Side-chain swaps in an antibody Fv against a Rhodobacterales response regulator

The target was a response regulator from Rhodobacterales, or possibly one domain of it: MIPAIVVDDVAADRYIARRRLAKSQAFAPVEESPDGASFLERFFTDGGLTATLSGAQSPCLVLMDINMPGMNGFETLEEMQRRIHALPGKGSEVLVMMYTSSDNPLDKSRAADFPIVRHYIVKPLSDASVAQIIEECRSARLH

The starting Fv, numbered sequentially along each chain, was: VH: DVQLQQSGAELVRPGASVKLSCKASGYTFTDGHIHWVKQTPVHGLEWIGAIFPDDDDTAYSQKFKGKATKTADKSSSTAYMELRSLTSEDSAVYYCTISQTGSSNFDYWGQGTLVTVSS VL: DIVMTQSPKSMSMSVGERVTLSCKASENISNFVSWYQQKPEQSPKLLIYGASNRHTGVPDRFTGSGSATDFTLTLSSVQAEDLADYYCGQNKSLSLTFGAGTKLELK

Predicted complex (target, then binder):
């Protein structure tokens, strides 16, 4: 079972993402965070992922929205990378996919500059997107 | 311009069902979430649930599970809500409203449909 | 469910007065609050989102503020056209929830 969290300020978008991931039966119960700051406080601390999201055989899937009030998705990624650099080896514990309503090429290009970001998914999740997410998580298994 | 046109007022008997409609225009129907809100003088505004037209997924307030059923028709850009086993407590104005994907804002509201349940 | 408690229930004001409306959440909801105006015989209309951001076309006299559990809507100078019911709503979690409303009446 793949550990997963949706980080998104829109309750309806988090709900739908969680339900569509759950339909595949490939994920552990999907966690939710309403913003980047809450995510970093409760789920991705200075020590990296909390035990809630730690997977023995799979990285944690992080669906990361861009447009969030306060700390946006890119600012959240910058802080995640800073913490990962301080703890070598912890970067392989997460697999980030941008999950956003933005289809803007500049946002796609900026997301590609983050080594922990694997893909960029424009909302909503399709069955094909979920299948791709599962394949990526399994190919990135912790060794 | 985004517009939500709701069906007309309903006068119904206890125990019956009613199906309300909300026709959307001025945006791509599958890019928004249609929400339904009940309004009474006693309870004010109450969220009933949402339908996500791209895949017909739904969310319901716990209070309205079993009372309300939501569907959508992409070809006519119309959302529907059926209320079952009507009682006097279901007498209300029912609104549809949209939030676009990526937004939690209810920017656009239908005009409301008055449902009166009377014996 | 997150309970939103509005006060006062109603108030009567003269044109030009400053009005402050309160909305309190039963738990920390960060800034996930919207304010709606509903004039008689009309649908609700979005005024403020994200606790403090005015929706397009909303006059500068409307100001939202607060965070965590305590939120306010302030009208700096009430106009006759502001006669309405005002609702706050949280959008942090499903089920979405609203306050019971504040009725603003003009003397």
């Amino acid at each position: 079972m793949i550990p997963a969290i949706v980080v998104d300020d829109v309750a309806a978008d988090r709900y739908i993402a969680r339900r569509r991931l759950a339909k595949s039966q490939a994920f552990a119960p999907v966690e939710e965070s309403p913003d980047g700051a809450s995510f970093l406080e409760r789920f991705f601390t200075d020590g990296g992922l909390t035990a809630t999201l730690s997977g023995a055989q799979s990285p944690c899937l992080v669906l990361m929205d861009i447009n969030m009030p306060g700390m946006n998705g890119f600012e959240t990624l910058e802080e995640m990378q800073r913490r990962i650099h301080a703890l070598p080896g912890k970067g392989s514990e997460v697999l980030v996919m941008m999950y956003t309503s933005s289809d803007n090429p500049l946002d796609k290009s900026r997301a590609a500059d983050f080594p922990i970001v694997r893909h960029y998914i424009v909302k909503p999740l399709s069955d094909a997107s979920v299948a791709q997410i599962i394949e990526e998580c399994r190919s990135a298994r912790l060794h | 311009d985004v517009q939500l046109q709701q069906s007309g007022a309903e006068l119904v008997r206890p125990g019956a069902s009613v199906k309300l409609s909300c026709k959307a225009s001025g945006y791509t129907f599958t890019d928004g979430h249609i929400h339904w809100v009940k309004q009474t003088p006693v309870h004010g505004l109450e969220w009933i649930g949402a339908i996500f037209p791209d895949d017909d997924d739904t969310a319901y307030s716990q209070k309205f599970k079993g009372k309300a059923t939501k569907t959508a028709d992409k070809s006519s850009s119309t959302a529907y809500m059926e209320l079952r086993s009507l009682t006097s407590e279901d007498s209300a104005v029912y609104y549809c409203t949209i939030s676009q994907t990526g937004s939690s804002n209810f920017d656009y509201w239908g005009q409301g449909t008055l449902v009166t349940v009377s014996s | 469910d997150i309970v939103m408690t509005q006060s006062p229930k109603s108030m009567s004001m003269s044109v030009g007065e400053r009005v402050t409306l309160s909305c309190k959440a039963s738990e920390n909801i960060s800034n996930f609050v919207s304010w709606y105006q509903q004039k008689p015989e009309q649908s609700p209309k979005l005024l403020i989102y994200g606790a403090s951001n005015r929706h397009t076309g909303v006059p500068d006299r409307f100001t939202g503020s607060g965070s965590a559990t305590d939120f306010t809507l302030t009208l700096s100078s009430v106009q006759a056209e502001d006669l309405a019911d005002y609702y706050c709503g949280q959008n942090k979690s499903l089920s979405l929830t609203f306050g019971a409303g504040t009725k603003l009446e003009l003397k």

All structures here were modeled, so every effect on binding is a prediction rather than a measurement.

The light-chain swap S30Q gave a much poorer predicted binder than the starting Fv, which remained the reference. In CDR-L1, S30 had only grazed target D35, and with glutamine the Fv could not be placed reliably on the target. So faint a contact does not explain so large a loss.

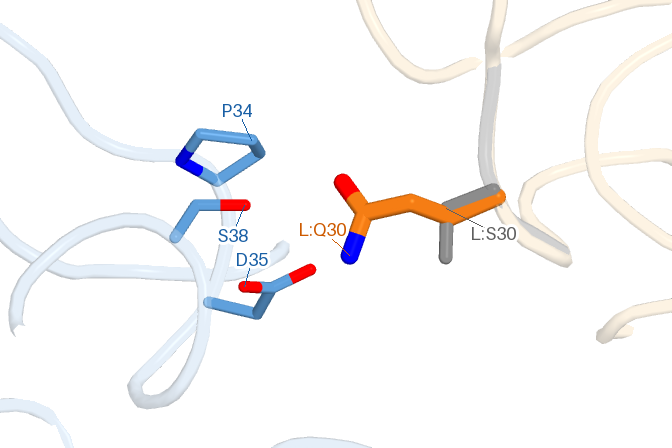
Light-chain S30Q is shown with the old side chain in gray, the new one in orange, and target P34, D35 and S38 in blue. In every panel, a dashed line is a polar contact in that particular model; the discussion ignores those that don't recur across predictions.

Heavy-chain H33V, in CDR-H1, made a poorer predicted binder and was dropped. The histidine had hydrogen-bonded to target D13, whereas valine lay against target A12, Y15 and I16 in a different binding pose. A valine side chain cannot form hydrogen bonds, and its nonpolar contacts apparently did not compensate.

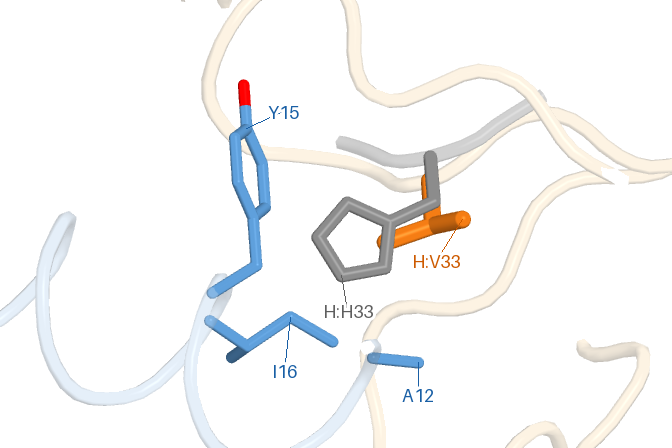
Heavy-chain H33V is shown with target A12, Y15 and I16.

With heavy-chain D57F, in CDR-H2, the design was a much poorer predicted binder. The aspartate had rested against target I16 and formed salt bridges with target R19 and R20. Phenylalanine left no dependable pose, plausibly because a bulky, uncharged ring had replaced the arginines' negative partner. D57 stayed.

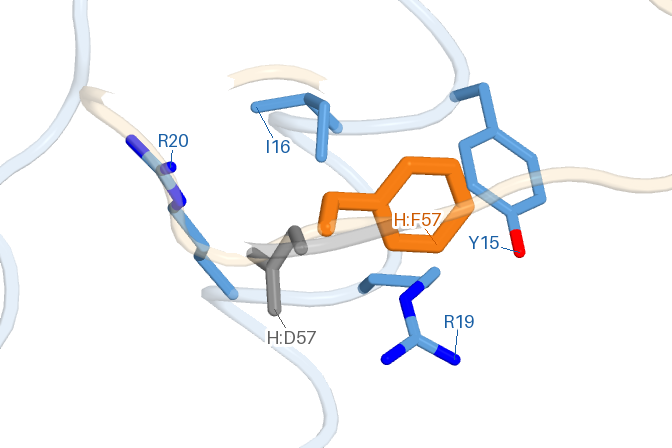
Heavy-chain D57F is shown with target Y15, I16, R19 and R20.

Heavy-chain S104P, in CDR-H3, produced a far poorer predicted binder and was discarded. Serine had made only marginal contact with target V10, and the proline design had no convincing placement. Proline restricts the backbone and lacks an amide hydrogen, so it may have distorted the loop.

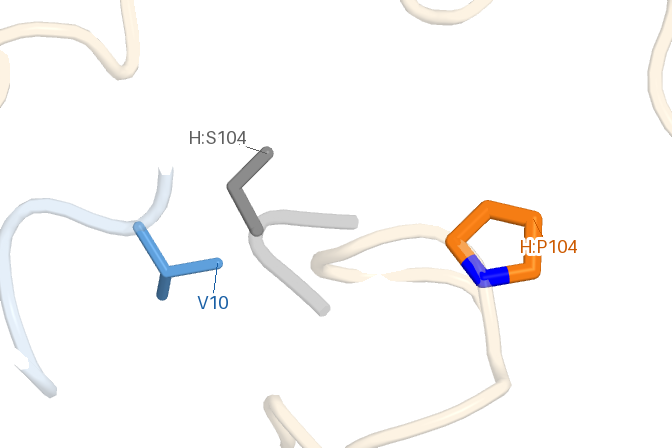
Heavy-chain S104P appears beside target V10.

The CDR-H2 swap heavy-chain D55Q yielded a better predicted binder, which became the reference. Aspartate had formed a salt bridge with target R20. Glutamine packed against target I16 and R20 and hydrogen-bonded to both R20 and the backbone of target L125, so a longer, neutral amide seemed to suit this spot.

Other contacts shifted too. Heavy-chain D54 lost its salt bridge to target R20, heavy-chain D57 moved its packing from target I16 to R19, and light-chain F32 reached target P69. The gain may therefore have involved more than the glutamine's own contacts.

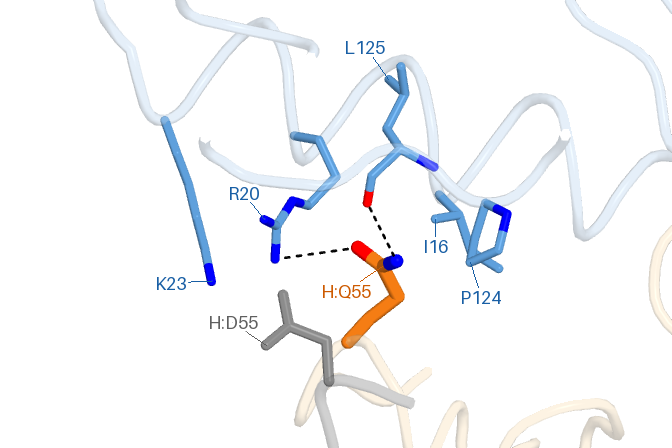
Heavy-chain D55Q is shown with target I16, R20, K23, P124 and L125.

Pairing heavy-chain A59M in CDR-H2 with light-chain L94W in CDR-L3 gave a much poorer predicted binder, and neither swap was kept. Both original residues had lain against target Y15, with the leucine also meeting target A11. The enlarged pair could not be positioned with confidence. Crowding around Y15 is a reasonable inference, though either swap or both could have been responsible.

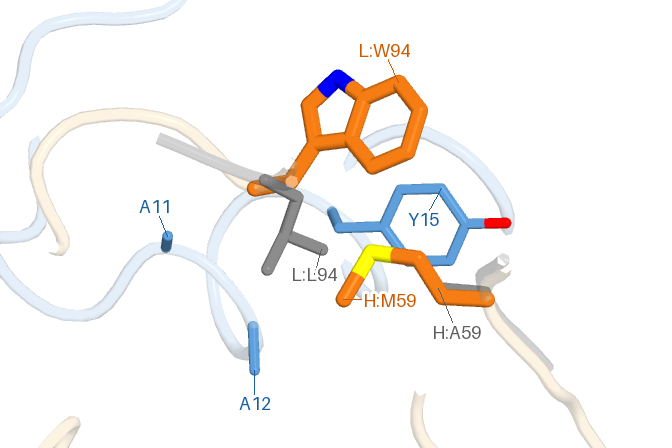
Light-chain L94W and heavy-chain A59M are shown with target A11, A12 and Y15.

A design carrying heavy-chain S104T and light-chain V33L was a poorer predicted binder, so the reference stood. The glancing contacts of heavy-chain position 104 slid from target D9, V10 and A11 to V10, A11 and A12. Light-chain position 33, in CDR-L1, had no lasting target contact with either side chain.

Elsewhere, heavy-chain Q55 gained a backbone hydrogen bond to target R20 and packing against target P124. However, heavy-chain D57 and T101 stopped packing against target R19 and K123, respectively, and heavy-chain G102 lost its backbone hydrogen bond to target D13. A disturbed CDR-H3 may explain the decline, but the two swaps were not separated.

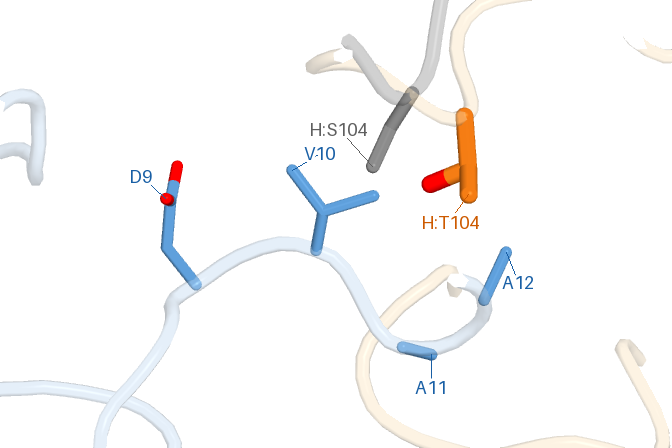
Heavy-chain S104T is shown with target D9, V10, A11 and A12.

Heavy-chain T101I, in CDR-H3, made a better predicted binder and joined D55Q in the reference. Threonine had leaned on target K123, and isoleucine kept that contact while extending to target P124. A proline ring and the hydrocarbon stem of a lysine offer nonpolar surface, which probably suited the larger, more hydrophobic side chain.

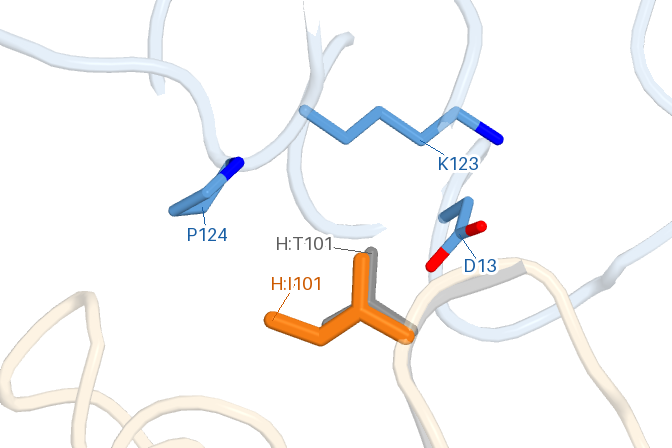
Heavy-chain T101I appears with target D13, K123 and P124.

After light-chain S93D, in CDR-L3, the design was neither a better nor a poorer predicted binder, and serine was retained. Serine had brushed target A11, while aspartate formed a salt bridge with target R14. Charged groups must shed water to pair, a cost that may have canceled the benefit.

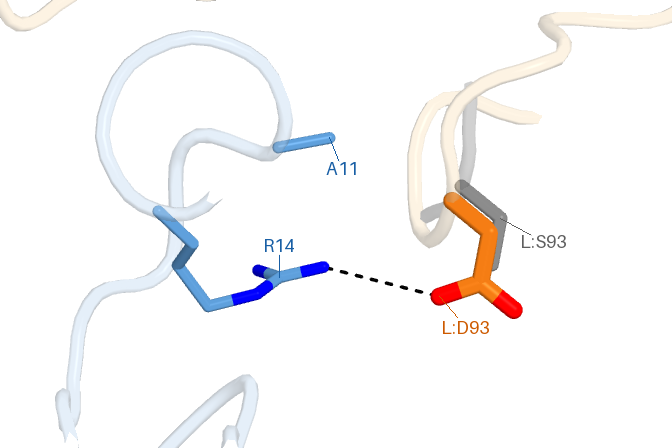
Light-chain S93D is shown with target A11 and R14.

Heavy-chain D57Q resulted in a poorer predicted binder and was set aside. The reference aspartate had a salt bridge with target R19, but glutamine only skimmed target I16, R19 and R20. Together with D57F, this suggested that the negative charge mattered here. The same swap had helped at heavy-chain position 55, so neighboring aspartates need not play the same role.

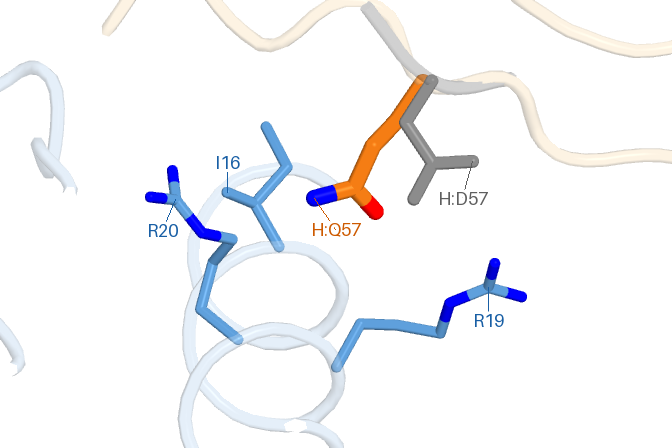
Heavy-chain D57Q is shown with target I16, R19 and R20.

Heavy-chain T58I, in CDR-H2, gave a comparable predicted binder and was not adopted. Both residues hydrogen-bonded to target Y15 through their own backbone, which probably explains why the side chain made little difference.

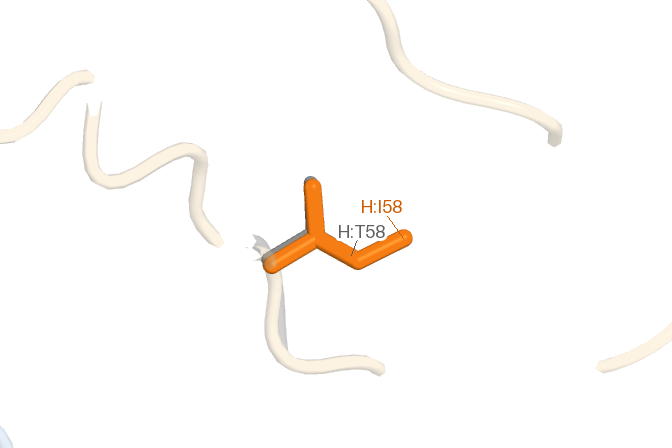
Heavy-chain T58I is shown with no target residue near enough to be drawn.

The design with heavy-chain S103A, in CDR-H3, was a poorer predicted binder, and the serine stayed. Both residues made only slight contact with target V10, and heavy-chain D57 even gained a salt bridge to target K23. These contacts do not account for the decline.

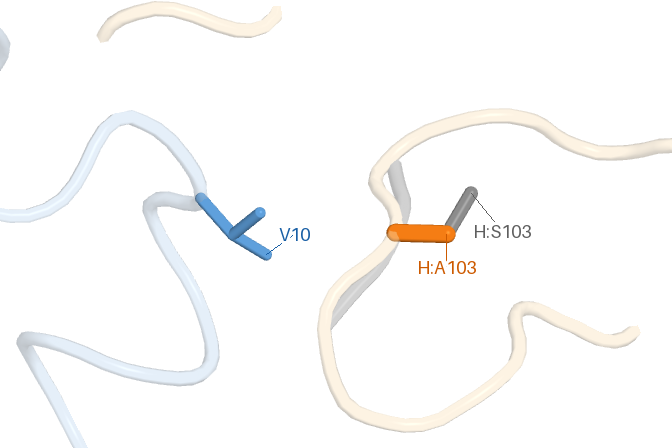
Heavy-chain S103A appears beside target V10.

Together, heavy-chain D31L in CDR-H1 and S99N in CDR-H3 left predicted binding about the same, and the reference was unchanged. Neither original residue had touched the target consistently. Leucine now packed against target P124, and asparagine grazed target V10, A12 and D13. Heavy-chain H33 gained a hydrogen bond to target D13, while heavy-chain Q55 lost its bond to the backbone of target L125. The gains and the loss may have offset each other.

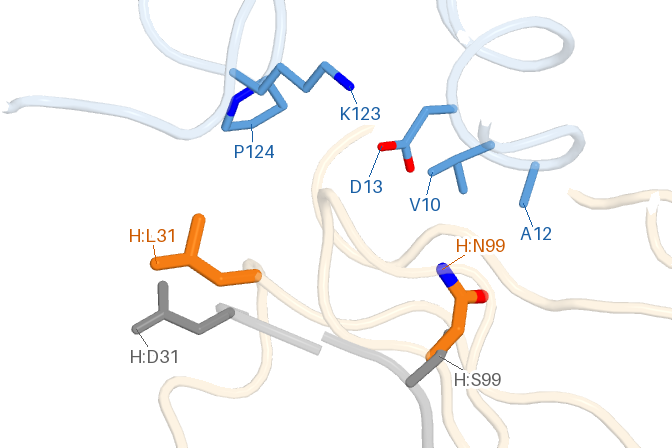
Heavy-chain S99N and D31L are shown with target V10, A12, D13, K123 and P124.

Light-chain S30E made a predicted binder on a par with the reference and was not carried forward. Where serine had brushed target D35, glutamate hydrogen-bonded to target S38 but brought its negative charge close to that of D35. Attraction and repulsion may have balanced. Since glutamate and glutamine are similar in size, bulk alone was unlikely to explain the S30Q result.

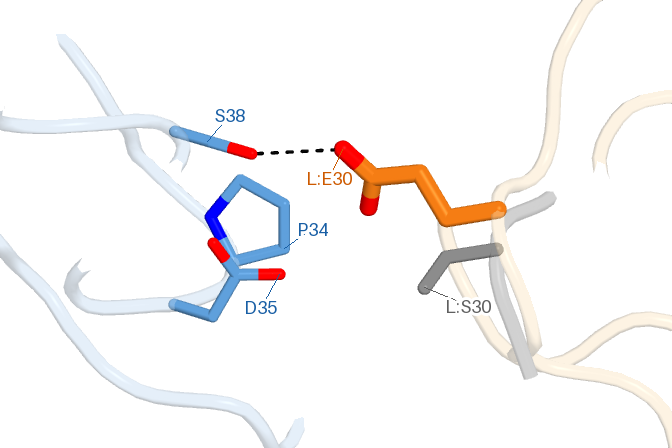
Light-chain S30E is shown with target P34, D35 and S38.

With heavy-chain F52Y, in CDR-H2, predicted binding was essentially unchanged, and phenylalanine was kept. The ring's contacts moved from target A12, Y15 and I16 to I16, R20 and P124. Heavy-chain H33 gained packing against target A12 and I16 and a hydrogen bond to target D13. In exchange, heavy-chain D54 left target P124, and heavy-chain Q55 lost its contact with target I16 and its hydrogen bond to target R20. The site appeared to accept either aromatic ring.

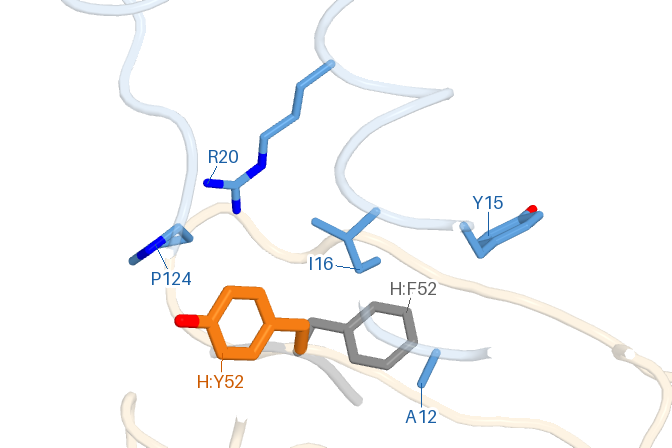
Heavy-chain F52Y is shown with target A12, Y15, I16, R20 and P124.

Combining heavy-chain D31L with heavy-chain D56G gave a better predicted binder, and both swaps entered the reference. Leucine again reached target P124, where aspartate had made no stable contact. Position 56, in CDR-H2, had no regular target partner before or after. Heavy-chain H33 gained contact with target A12 and a hydrogen bond to target D13, and heavy-chain F52 traded target Y15 for R20. Heavy-chain D54 and Q55 lost their packing against target P124 and I16, respectively.

Leucine plausibly suited the nonpolar proline, and glycine may have let CDR-H2 adjust. Neither swap was tested alone, however, and D31L had brought no net gain alongside S99N, so the credit belongs to the pair.

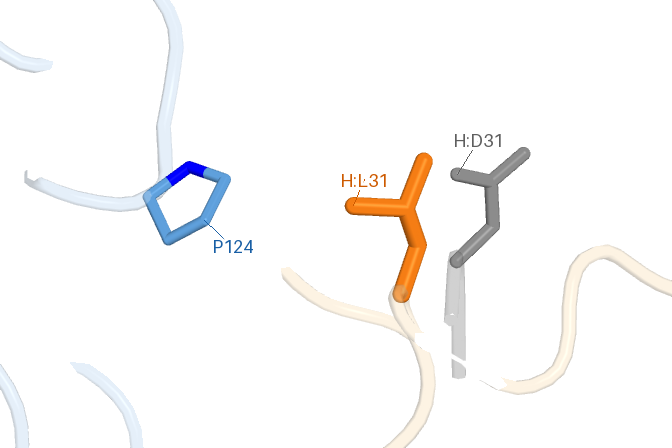
Heavy-chain D31L appears beside target P124.

The best design overall carried heavy-chain D31L, D55Q, D56G and T101I with the original light chain, and it was a far better predicted binder than the starting Fv. Its sequence was: VH: DVQLQQSGAELVRPGASVKLSCKASGYTFTLGHIHWVKQTPVHGLEWIGAIFPDQGDTAYSQKFKGKATKTADKSSSTAYMELRSLTSEDSAVYYCTISQIGSSNFDYWGQGTLVTVSS VL: DIVMTQSPKSMSMSVGERVTLSCKASENISNFVSWYQQKPEQSPKLLIYGASNRHTGVPDRFTGSGSATDFTLTLSSVQAEDLADYYCGQNKSLSLTFGAGTKLELK

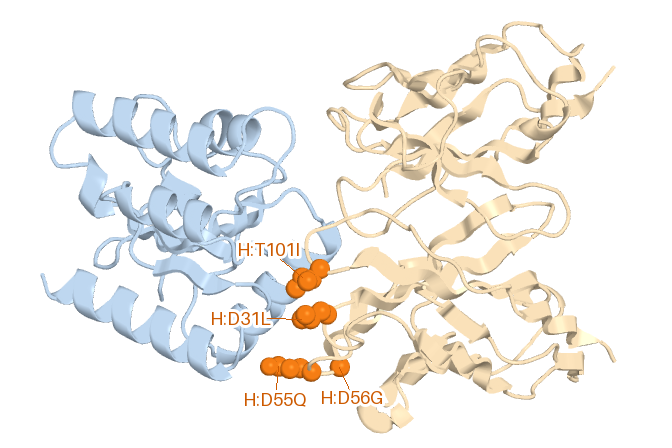
The whole final complex is shown with the target in pale blue, the binder in pale orange, and the side chains that differ from the start as orange spheres.

The final interface was modeled with confidence, and the predictions favored a mix of charge and packing from CDR-H2. Heavy-chain D54 and D57 formed salt bridges with target R20, and position 57 preferred its acid to both neutral replacements. Glutamine was favored at heavy-chain position 55, where it ended up resting against target R20. An aromatic ring at heavy-chain position 52 covered target I16, R20 and P124. Nearby, the predictions favored hydrophobic side chains, with heavy-chain I101 against target K123 and P124, and heavy-chain L31, accompanied by G56, against P124.

Target D13 accepted hydrogen bonds from the heavy-chain H33 side chain and G102 backbone, while the backbones of heavy-chain T58 and light-chain K92 bonded to target Y15 and R14, respectively. Aliphatic heavy-chain A59 and light-chain L94 met target Y15, and aromatic light-chain F32 covered target D9, P34 and P69.

The predictions argued against enlarging both aliphatic residues beside target Y15 at once, trading heavy-chain H33 for valine, or placing glutamine at light-chain position 30. They favored keeping the serines at heavy-chain positions 103 and 104, despite their faint contacts. An extra salt bridge or hydrogen bond from the light chain brought no predicted advantage.